Scientist: The target is an HDOD domain-containing protein from Bacteria candidate phyla.

Target sequence: MNKQEMKFWARMFENTPNMPPELMQGWIDNPKALKKILSGLVPTETHLTSLTSLSVASNIANPYDFFKTSEGLSTSLGFDLNLLSQATRGRVLLKTIIGYADLVQVASDAEVGSELPEDYVFEDVDTYLAHLATLIRGQLDGKSGVLLNNANANIFYVRVNGEVFVVSIRWSIRENMWQCRMSHLNTGVWGVGNRVFSATAA

Starting minibinder sequence: SIIKPLPSDDGKTVKLPRDKNGNFMIQDADTGKYVYLTDKQVAAIAALPDVVLVVDENGIMVARPKDPNKKITQDILDKIGEAVK

The predicted pose of the binder on its target:
């Protein structure tokens, strides 16, 4: 323990209220409750901006075919094998209100999820792929829009066969195309300026 | 834990940004996510013979070839990935 830490604990001892021994023992016996109170000493720092609502009106003839045949995008092996392979529908005609927010601090998937609406995970593969196709089609040349085109990631959380995966969509300036990639939850962290999407706006 | 470093858009550097606590990170090209680097891993990158670590005009640590006009080769990217393994 360094000198700063020793000084901090000395101040904690000096400022702990006098309490009856039975109350003091209660805190000793319930360390999680004590930890919760002490957590109030650390300012809560948010990782995301406020959530913005977005209406996505999808009319996609075949979500699978869109990702397999479109010019101006590429998909990783993980995206193909774990997500795209699960597409089963033909035409998806659906209007949904989703949300998005931008990272203002480095964040793990767990930190992101804790700040999004409770139902932030996209639960249906066909609907998700149709909405993603709609967004990409509107920006197929990499122009500005809801998807960030500045090499930052556009991040989605999708449940496939009971497991939540992370989908990242980025515009590659070098390759002049959208890159659709997939990773497992809770590997690594996301950087400032990345955009996260929520299946629900609130 | 094999990282494929993501080069900058101009192809000249690999950025090693810091979080708010000063911890260095490197971006994985396959996921787009950042992975934290230990002091030993940063030192291992700095020890590579064809690479220098410098601070760019924005205050960000970058790895680049010793010749500042050259782009990072795939061989250098592979060596950086191996150094942080």
């Amino acid at each position: 323990m360094n000198k700063q830490e020793m000084k901090f604990w000395a101040r904690m001892f000096e400022n702990t209220p006098n309490m009856p021994p039975e109350l003091m023992q209660g805190w000793i016996d319930n360390p999680k409750a004590l930890k919760k109170i002490l957590s109030g000493l650390v300012p809560t720092e948010t990782h995301l901006t406020s959530l913005t609502s977005l209406s996505v009106a999808s009319n996609i003839a075949n979500p699978y075919d869109f990702f397999k045949t479109s010019e101006g995008l590429s998909t990783s092996l993980g995206f193909d094998l774990n997500l795209l392979s699960q597409a089963t529908r033909g035409r998806v005609l659906l209007k949904t209100i989703i949300g998005y927010a931008d990272l203002v601090q480095v964040a793990s998937d767990a930190e992101v999820g804790s700040e999004l609406p409770e139902d932030y995970v996209f639960e249906d593969v066909d609907t998700y792929l149709a909405h993603l196709a709609t967004l990409i089609r509107g920006q197929l040349d990499g122009k500005s829009g809801v998807l960030l085109n500045n090499a930052n990631a556009n991040i989605f959380y999708v449940r496939v066969n009971g497991e939540v995966f992370v989908v990242s969509i980025r515009w590659s300036i070098r390759e002049n195309m959208w890159q659709c990639r997939m990773s497992h939850l809770n590997t690594g962290v996301w950087g400032v300026g990345n955009r996260v999407f929520s299946a629900t706006a609130a | 834990s094999i990282i494929k470093p993501l080069p900058s858009d101009d192809g000249k550097t690999v950025k090693l940004p810091r979080d708010k606590n000063g911890n260095f990170m490197i971006q994985d090209a396959d996921t787009g996510k950042y992975v934290y680097l230990t002091d030993k891993q940063v030192a291992a990158i700095a020890a590579l013979p064809d690479v220098v670590l410098v601070v760019d005009e924005n205050g960000i640590m970058v790895a680049r070839p010793k010749d500042p006009n050259k782009k990072i080769t795939q061989d250098i990217l592979d060596k950086i990935g191996e150094a942080v393994k």

Colleague: All the structures and changes in binding here come from prediction, with no measurement behind them.

Scientist: What does A29Y do in the starting design?

Colleague: Predicted binding is essentially unchanged. A29, in a binder loop, makes a backbone hydrogen bond to the target's R181. Tyrosine gives that up and instead hydrogen-bonds to the target's E175 and Q179, which may be an even trade. The starting design remains the parent, the best so far and the basis for the next candidate.

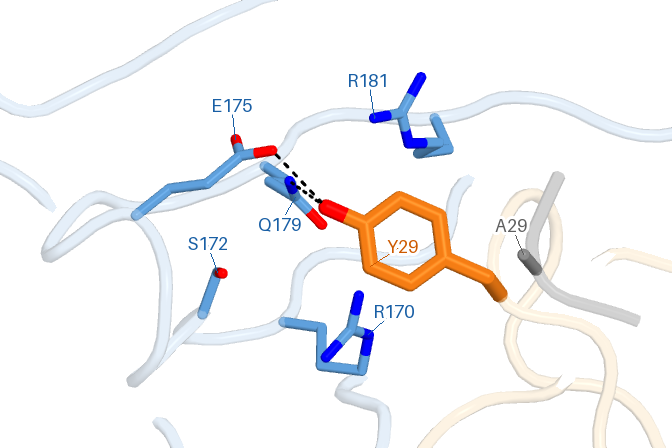
A29Y near the target's E175, Q179 and R181, with the old side chain gray, the new one orange and target residues blue. These views use one predicted model apiece and draw its polar contacts as dashes; some don't hold up in repeat predictions, and the text doesn't count them.

Scientist: How about D9N together with G32D?

Colleague: The pair is computed to be strongly favorable and becomes the parent. G32, in the binder's second strand, only grazes the target's R170 and W190. Aspartate there lies against the target's S168 and R170, hydrogen-bonding to the serine and forming a salt bridge with the arginine. In a binder loop, N9 settles against the target's I173, which D9 hardly reaches, while the binder's T31 loses its backbone hydrogen bond to S168. The new charge pair is a plausible source of the gain, though this candidate cannot separate the mutations.

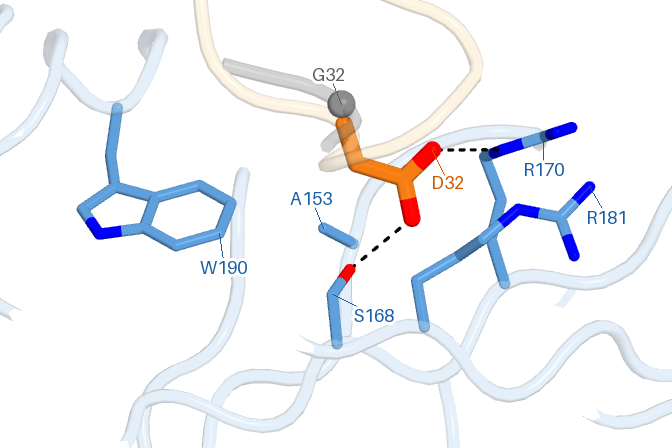
G32D with the target's S168, R170, R181 and W190.

Scientist: What happens with L6E?

Colleague: It leaves predicted binding about the same, so the parent stands. Like leucine, glutamate at this loop position rests against the target's R170, and it adds salt bridges to R170, R174 and R181. The binder's D32 also pairs with R181. Perhaps the cost of pulling those charges out of water cancels their attraction.

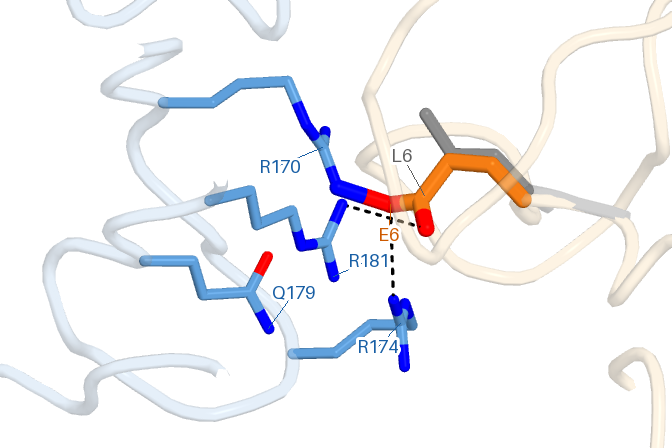
L6E beside the target's R170, R174 and R181.

Scientist: And K33P with Y34F?

Colleague: Predicted binding is sharply reduced, and both are dropped. In the parent's second strand, K33 forms a salt bridge with the target's D109 and hydrogen-bonds to S183, T187 and the backbone of H184 and T187. Its neighbor Y34 pairs backbone to backbone with the target's V189 and lies over G191. The candidate cannot be placed reliably on the target, so its contacts are unknown. Proline lacks lysine's charge and tends to disrupt strands, making it the likelier cause, but phenylalanine is not tested alone.

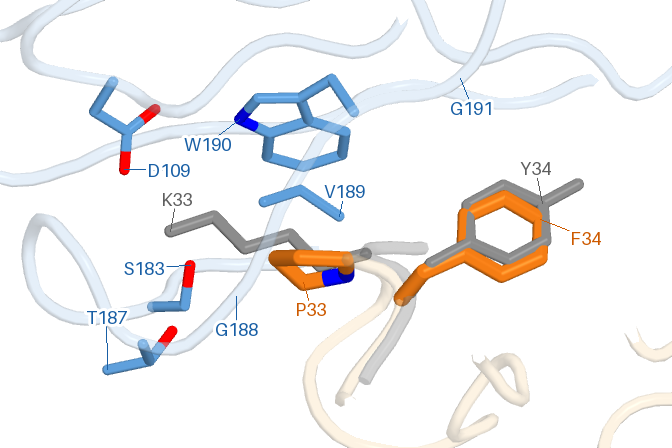
K33P and Y34F with the target's D109, S183, T187, V189 and G191.

Scientist: Where do M25V and T31S lead?

Colleague: To a large reduction in predicted binding, so we keep the parent. M25, in the binder's first strand, leans on the target's V106, and T31, in a loop, sits against the target's S183. The smaller replacements lose those contacts and only skim the surface. The binder's D30, D32 and Y34 pick up contacts with the target's R181, W190 and V189 respectively, apparently without compensating. Lost packing at either mutated position could be responsible.

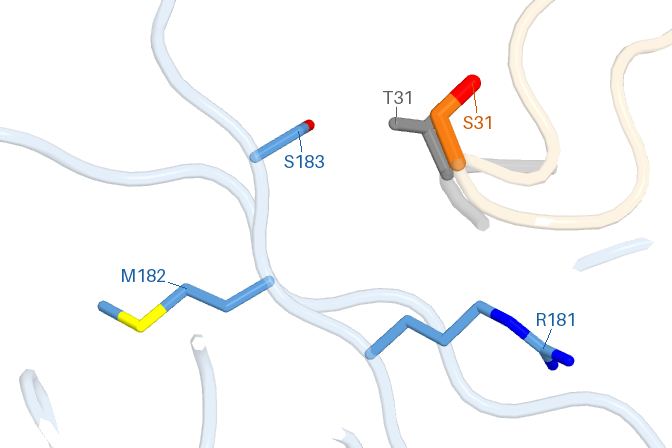
T31S near the target's R181, M182 and S183.

Scientist: What about D32E, which keeps the charge?

Colleague: That is computed to be strongly unfavorable, and aspartate stays. Glutamate retains the hydrogen bond to the target's S168 and the salt bridge with R170, but its packing shifts from S168 to R181. So small a difference hardly explains the loss. The longer, more flexible side chain may simply fit less well.

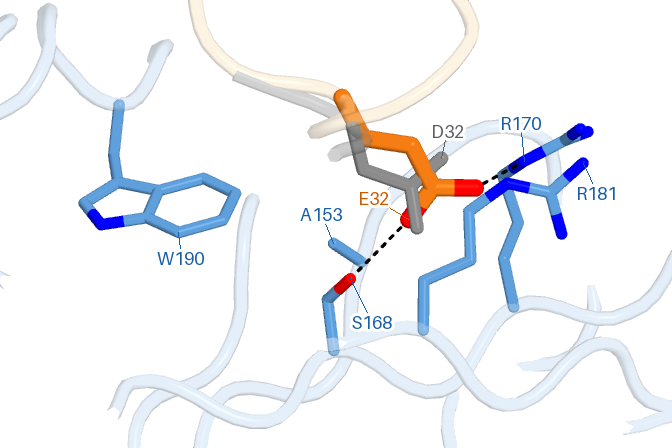
D32E among the target's S168, R170 and R181.

Scientist: Suppose we make D32A and Y36V.

Colleague: Predicted binding is greatly reduced, and neither carries forward. Alanine cannot supply the binder's D32 bonds to the target's S168 and R170. Valine replaces the ring of Y36, which rests on the target's V189 from farther along the same binder strand. No trustworthy bound arrangement emerges, so there are no new contacts to compare, and either mutation may contribute.

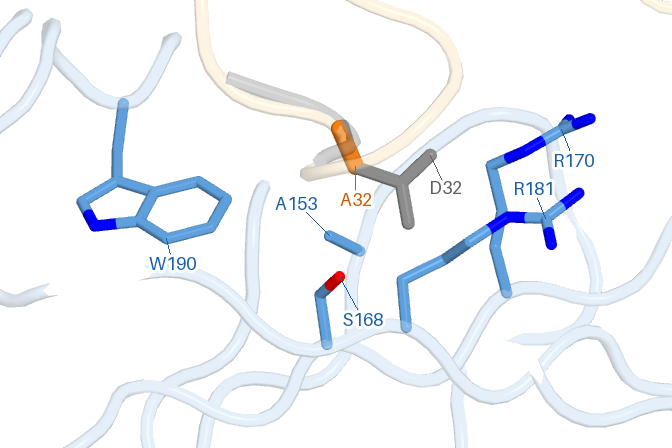
D32A with the target's S168, R170 and W190.

Scientist: How does Y34M fare?

Colleague: It is computed to be unfavorable, leaving the parent in place. Methionine preserves the backbone pairing with the target's V189, but its side chain lies against V189 where tyrosine covers G191. Glycine leaves room for a flat ring to approach the backbone, and a flexible chain may be a poor substitute.

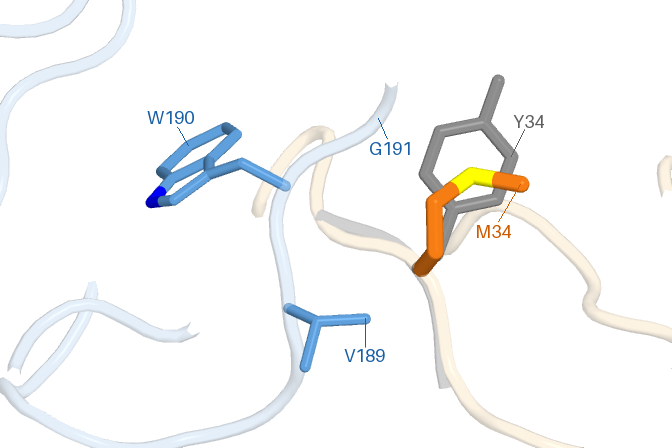
Y34M beside the target's V189, W190 and G191.

Scientist: What comes of L6M plus D30N?

Colleague: Predicted binding is improved, and this candidate becomes the parent. Both positions lie in binder loops. M6 rests against the target's R170 as leucine does, and N30, like aspartate, only brushes the target's R181 and M182. The contacts therefore don't account for the gain. Methionine's flexibility or the removal of a negative charge might help, but neither is isolated.

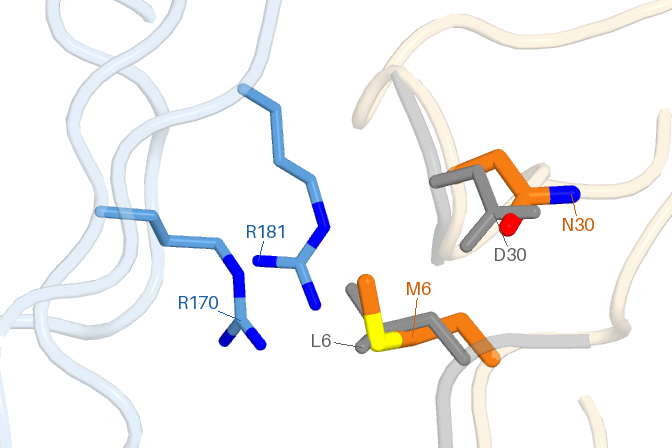
L6M and D30N near the target's R170 and R181.

Scientist: What does Y34E do on that parent?

Colleague: The mutation is computed to be very unfavorable, so tyrosine stays. Glutamate, like methionine, keeps the backbone pairing and trades contact with the target's G191 for V189. The binder's T31 regains its backbone hydrogen bond to the target's S168, and D32 meets W190. Both losses at position 34 suggest that the ring matters, and putting a charge against nonpolar valine may cost still more.

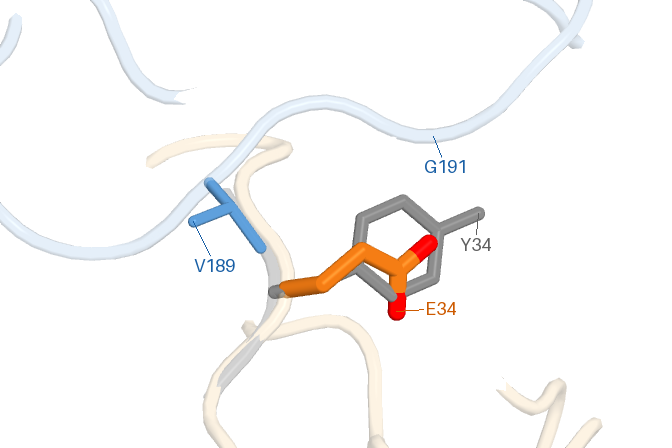
Y34E near the target's V189 and G191, with the old binder laid onto the new pose.

Scientist: And K33G by itself?

Colleague: There is a large reduction in predicted binding, and lysine is retained. Glycine only glances off the target's V189 and W190. It loses the salt bridge with D109, the hydrogen bonds around S183, H184 and T187, and the packing along G188 and W190. The binder's Y34 gains contact with V189, but that seems little recompense. Lysine probably suits this site because its hydrocarbon stem lies along the surface while its charged tip reaches acidic and polar partners.

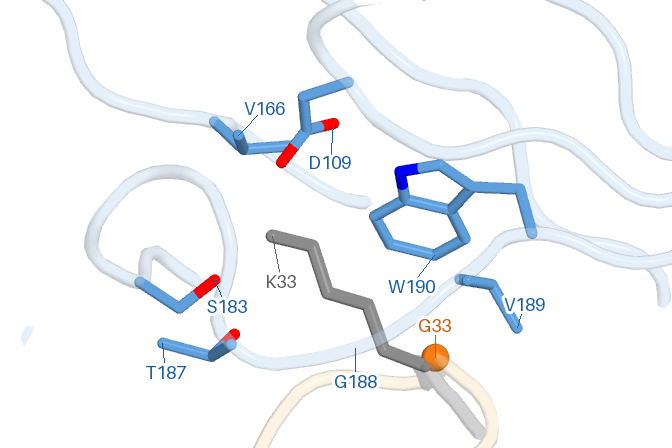
K33G with the target's D109, S183, T187, G188 and W190.

Scientist: What if we combine N9D and D19I?

Colleague: Predicted binding holds roughly steady, and the parent is kept. D9 stays against the target's I173 and forms a salt bridge with R170, while the binder's D32 loses its own bridge to that arginine, so the pairing just changes hands. In a binder loop, I19 touches the target's V106 as aspartate does. Restoring D9 at no evident cost hints that G32D drove the earlier gain, although D19I could be masking an effect.

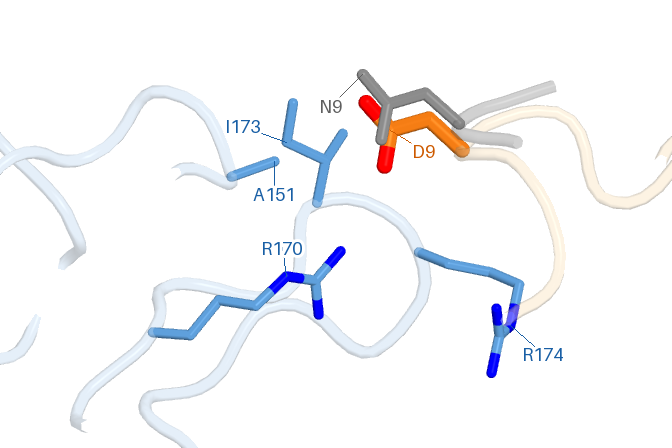
N9D near the target's A151, R170, I173 and R174.

Scientist: Does A29S make a difference?

Colleague: Predicted binding is effectively unchanged, so alanine remains. Serine makes the same backbone hydrogen bond to the target's R181, and its hydroxyl, perhaps on too short a side chain, finds no new partner.

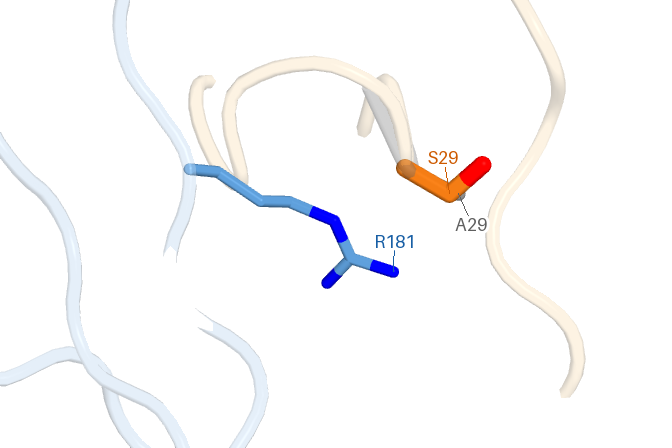
A29S beside the target's R181.

Scientist: How about A29Y again, on the current parent?

Colleague: This time it is computed to be favorable, giving us a new parent. Tyrosine again hydrogen-bonds to the target's E175 and Q179, but now it keeps alanine's backbone bond to R181, lies against that arginine and hydrogen-bonds to it through the side chain too. What was a trade in the starting design becomes an addition. The intervening binder mutations may position the loop differently, though we cannot say which matters.

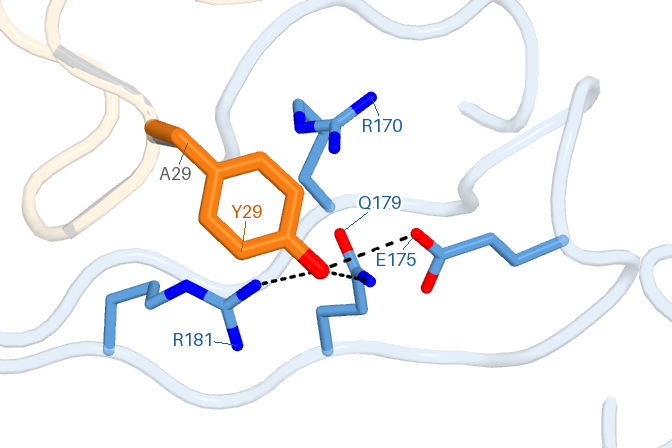
A29Y with the target's R170, E175, Q179 and R181.

Scientist: What is the result of N9H with D19Y?

Colleague: Together they reduce predicted binding, and we set them aside. H9 keeps asparagine's contact with the target's I173. Y19 keeps aspartate's contact with the target's V106 and also lies against Q105 and hydrogen-bonds to it. These contacts offer no explanation for the loss. Either ring might be awkward to accommodate in its loop.

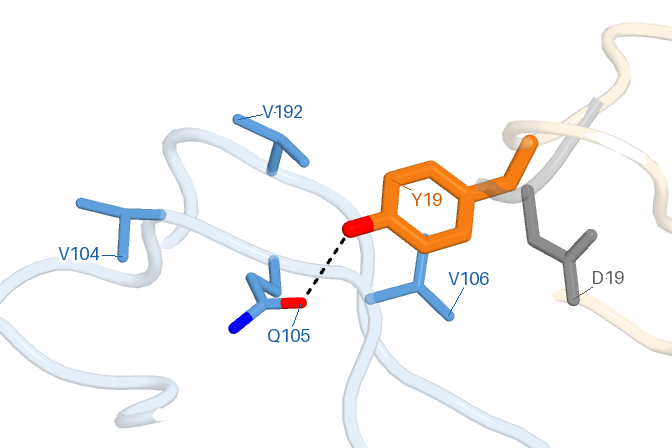
D19Y near the target's Q105 and V106.

Scientist: And N9E alone?

Colleague: Predicted binding stays about level, as does the choice of parent. Glutamate keeps the contact with the target's I173 and adds contact with A151, a salt bridge with R170 and hydrogen bonds to the backbone of I173 and R174. As with L6E, another acid near these arginines brings no clear benefit, possibly because water already satisfies those groups well.

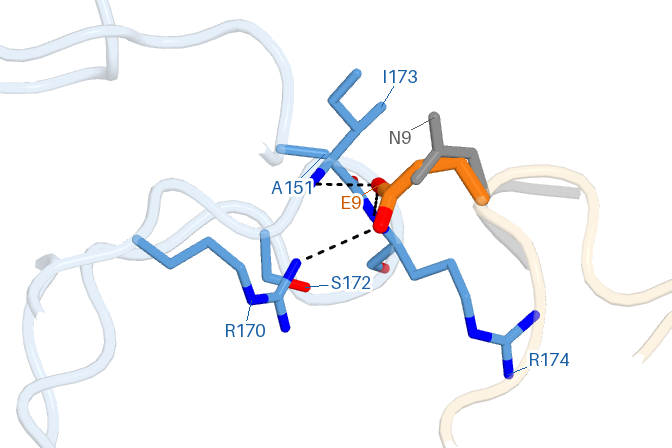
N9E among the target's A151, R170, I173 and R174.

Scientist: What does D19E give?

Colleague: It is computed to be about neutral and is not kept. Glutamate touches the target's V106 just as aspartate does, while the binder's neighboring K20 loses its hydrogen bond to the target's Q105. That bond seems to contribute little here.

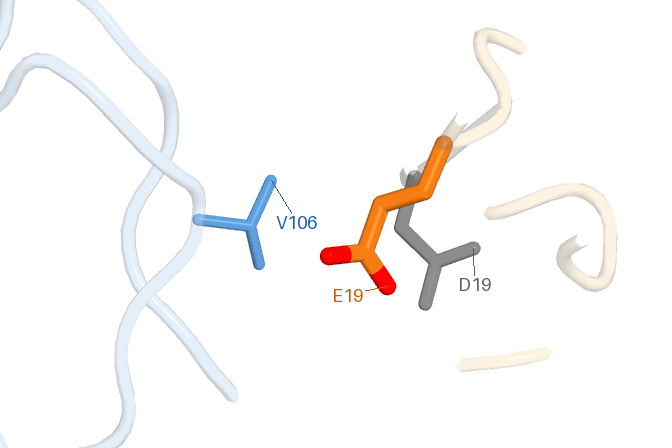
D19E beside the target's V106.

Scientist: How do M6E and N30Q turn out?

Colleague: Predicted binding is much reduced, so the parent holds. E6 stays against the target's R170 and adds salt bridges to R170 and R181, while Q30 remains as marginal to the interface as asparagine. The binder's Q27 and D32 gain bonds to R170 and R181 respectively, but its Y29 loses the hydrogen bond to the target's E175. That disturbance may matter. Glutamate at position 6 was neutral on an earlier parent, but it replaced leucine there, so we cannot pin this loss on either mutation.

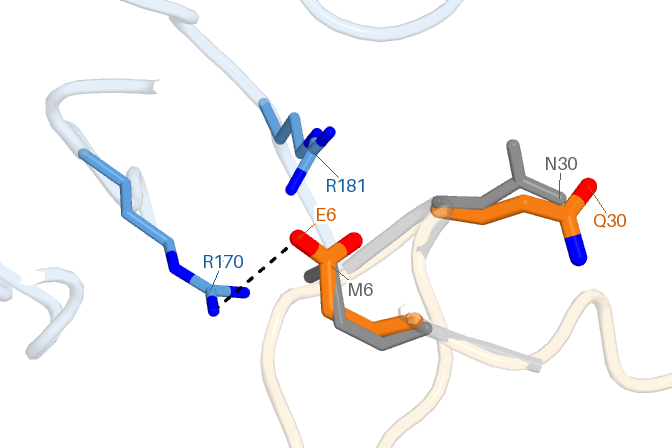
M6E and N30Q near the target's R170 and R181.

Scientist: Which design is best overall?

Colleague: The one carrying L6M, D9N, A29Y, D30N and G32D. Its predicted binding is greatly improved over the start, and its interface is modelled with confidence.

Final sequence: SIIKPMPSNDGKTVKLPRDKNGNFMIQDYNTDKYVYLTDKQVAAIAALPDVVLVVDENGIMVARPKDPNKKITQDILDKIGEAVK

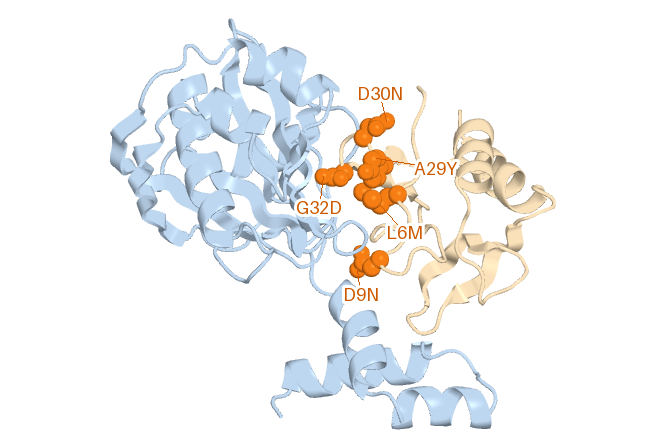
The final complex, with the target pale blue, the binder pale orange and side chains that differ from the start as orange spheres.

Scientist: So what does this target want from a binder?

Colleague: The predictions favor an interface built around the binder's second strand. They call for a short acid at position 32 facing the target's S168 and R170, a lysine at 33 reaching D109 and the polar groups around T187, and a tyrosine at 34 that covers G191 while its backbone pairs with V189. Tyrosine at binder position 29 helps when it reaches the target's E175 and Q179 without giving up R181.

The binder's M25, T31 and Y36, against the target's V106, S183 and V189, look worth keeping, as do M6 and N30, though the evidence for each comes from paired mutations. Binder positions 9 and 19 tolerate some variation, but not histidine and tyrosine together. The predictions argue against lengthening the acid at 32, removing the lysine at 33 or replacing the ring at 34 with a flexible chain, and they give no reward for further acids around the target's arginines.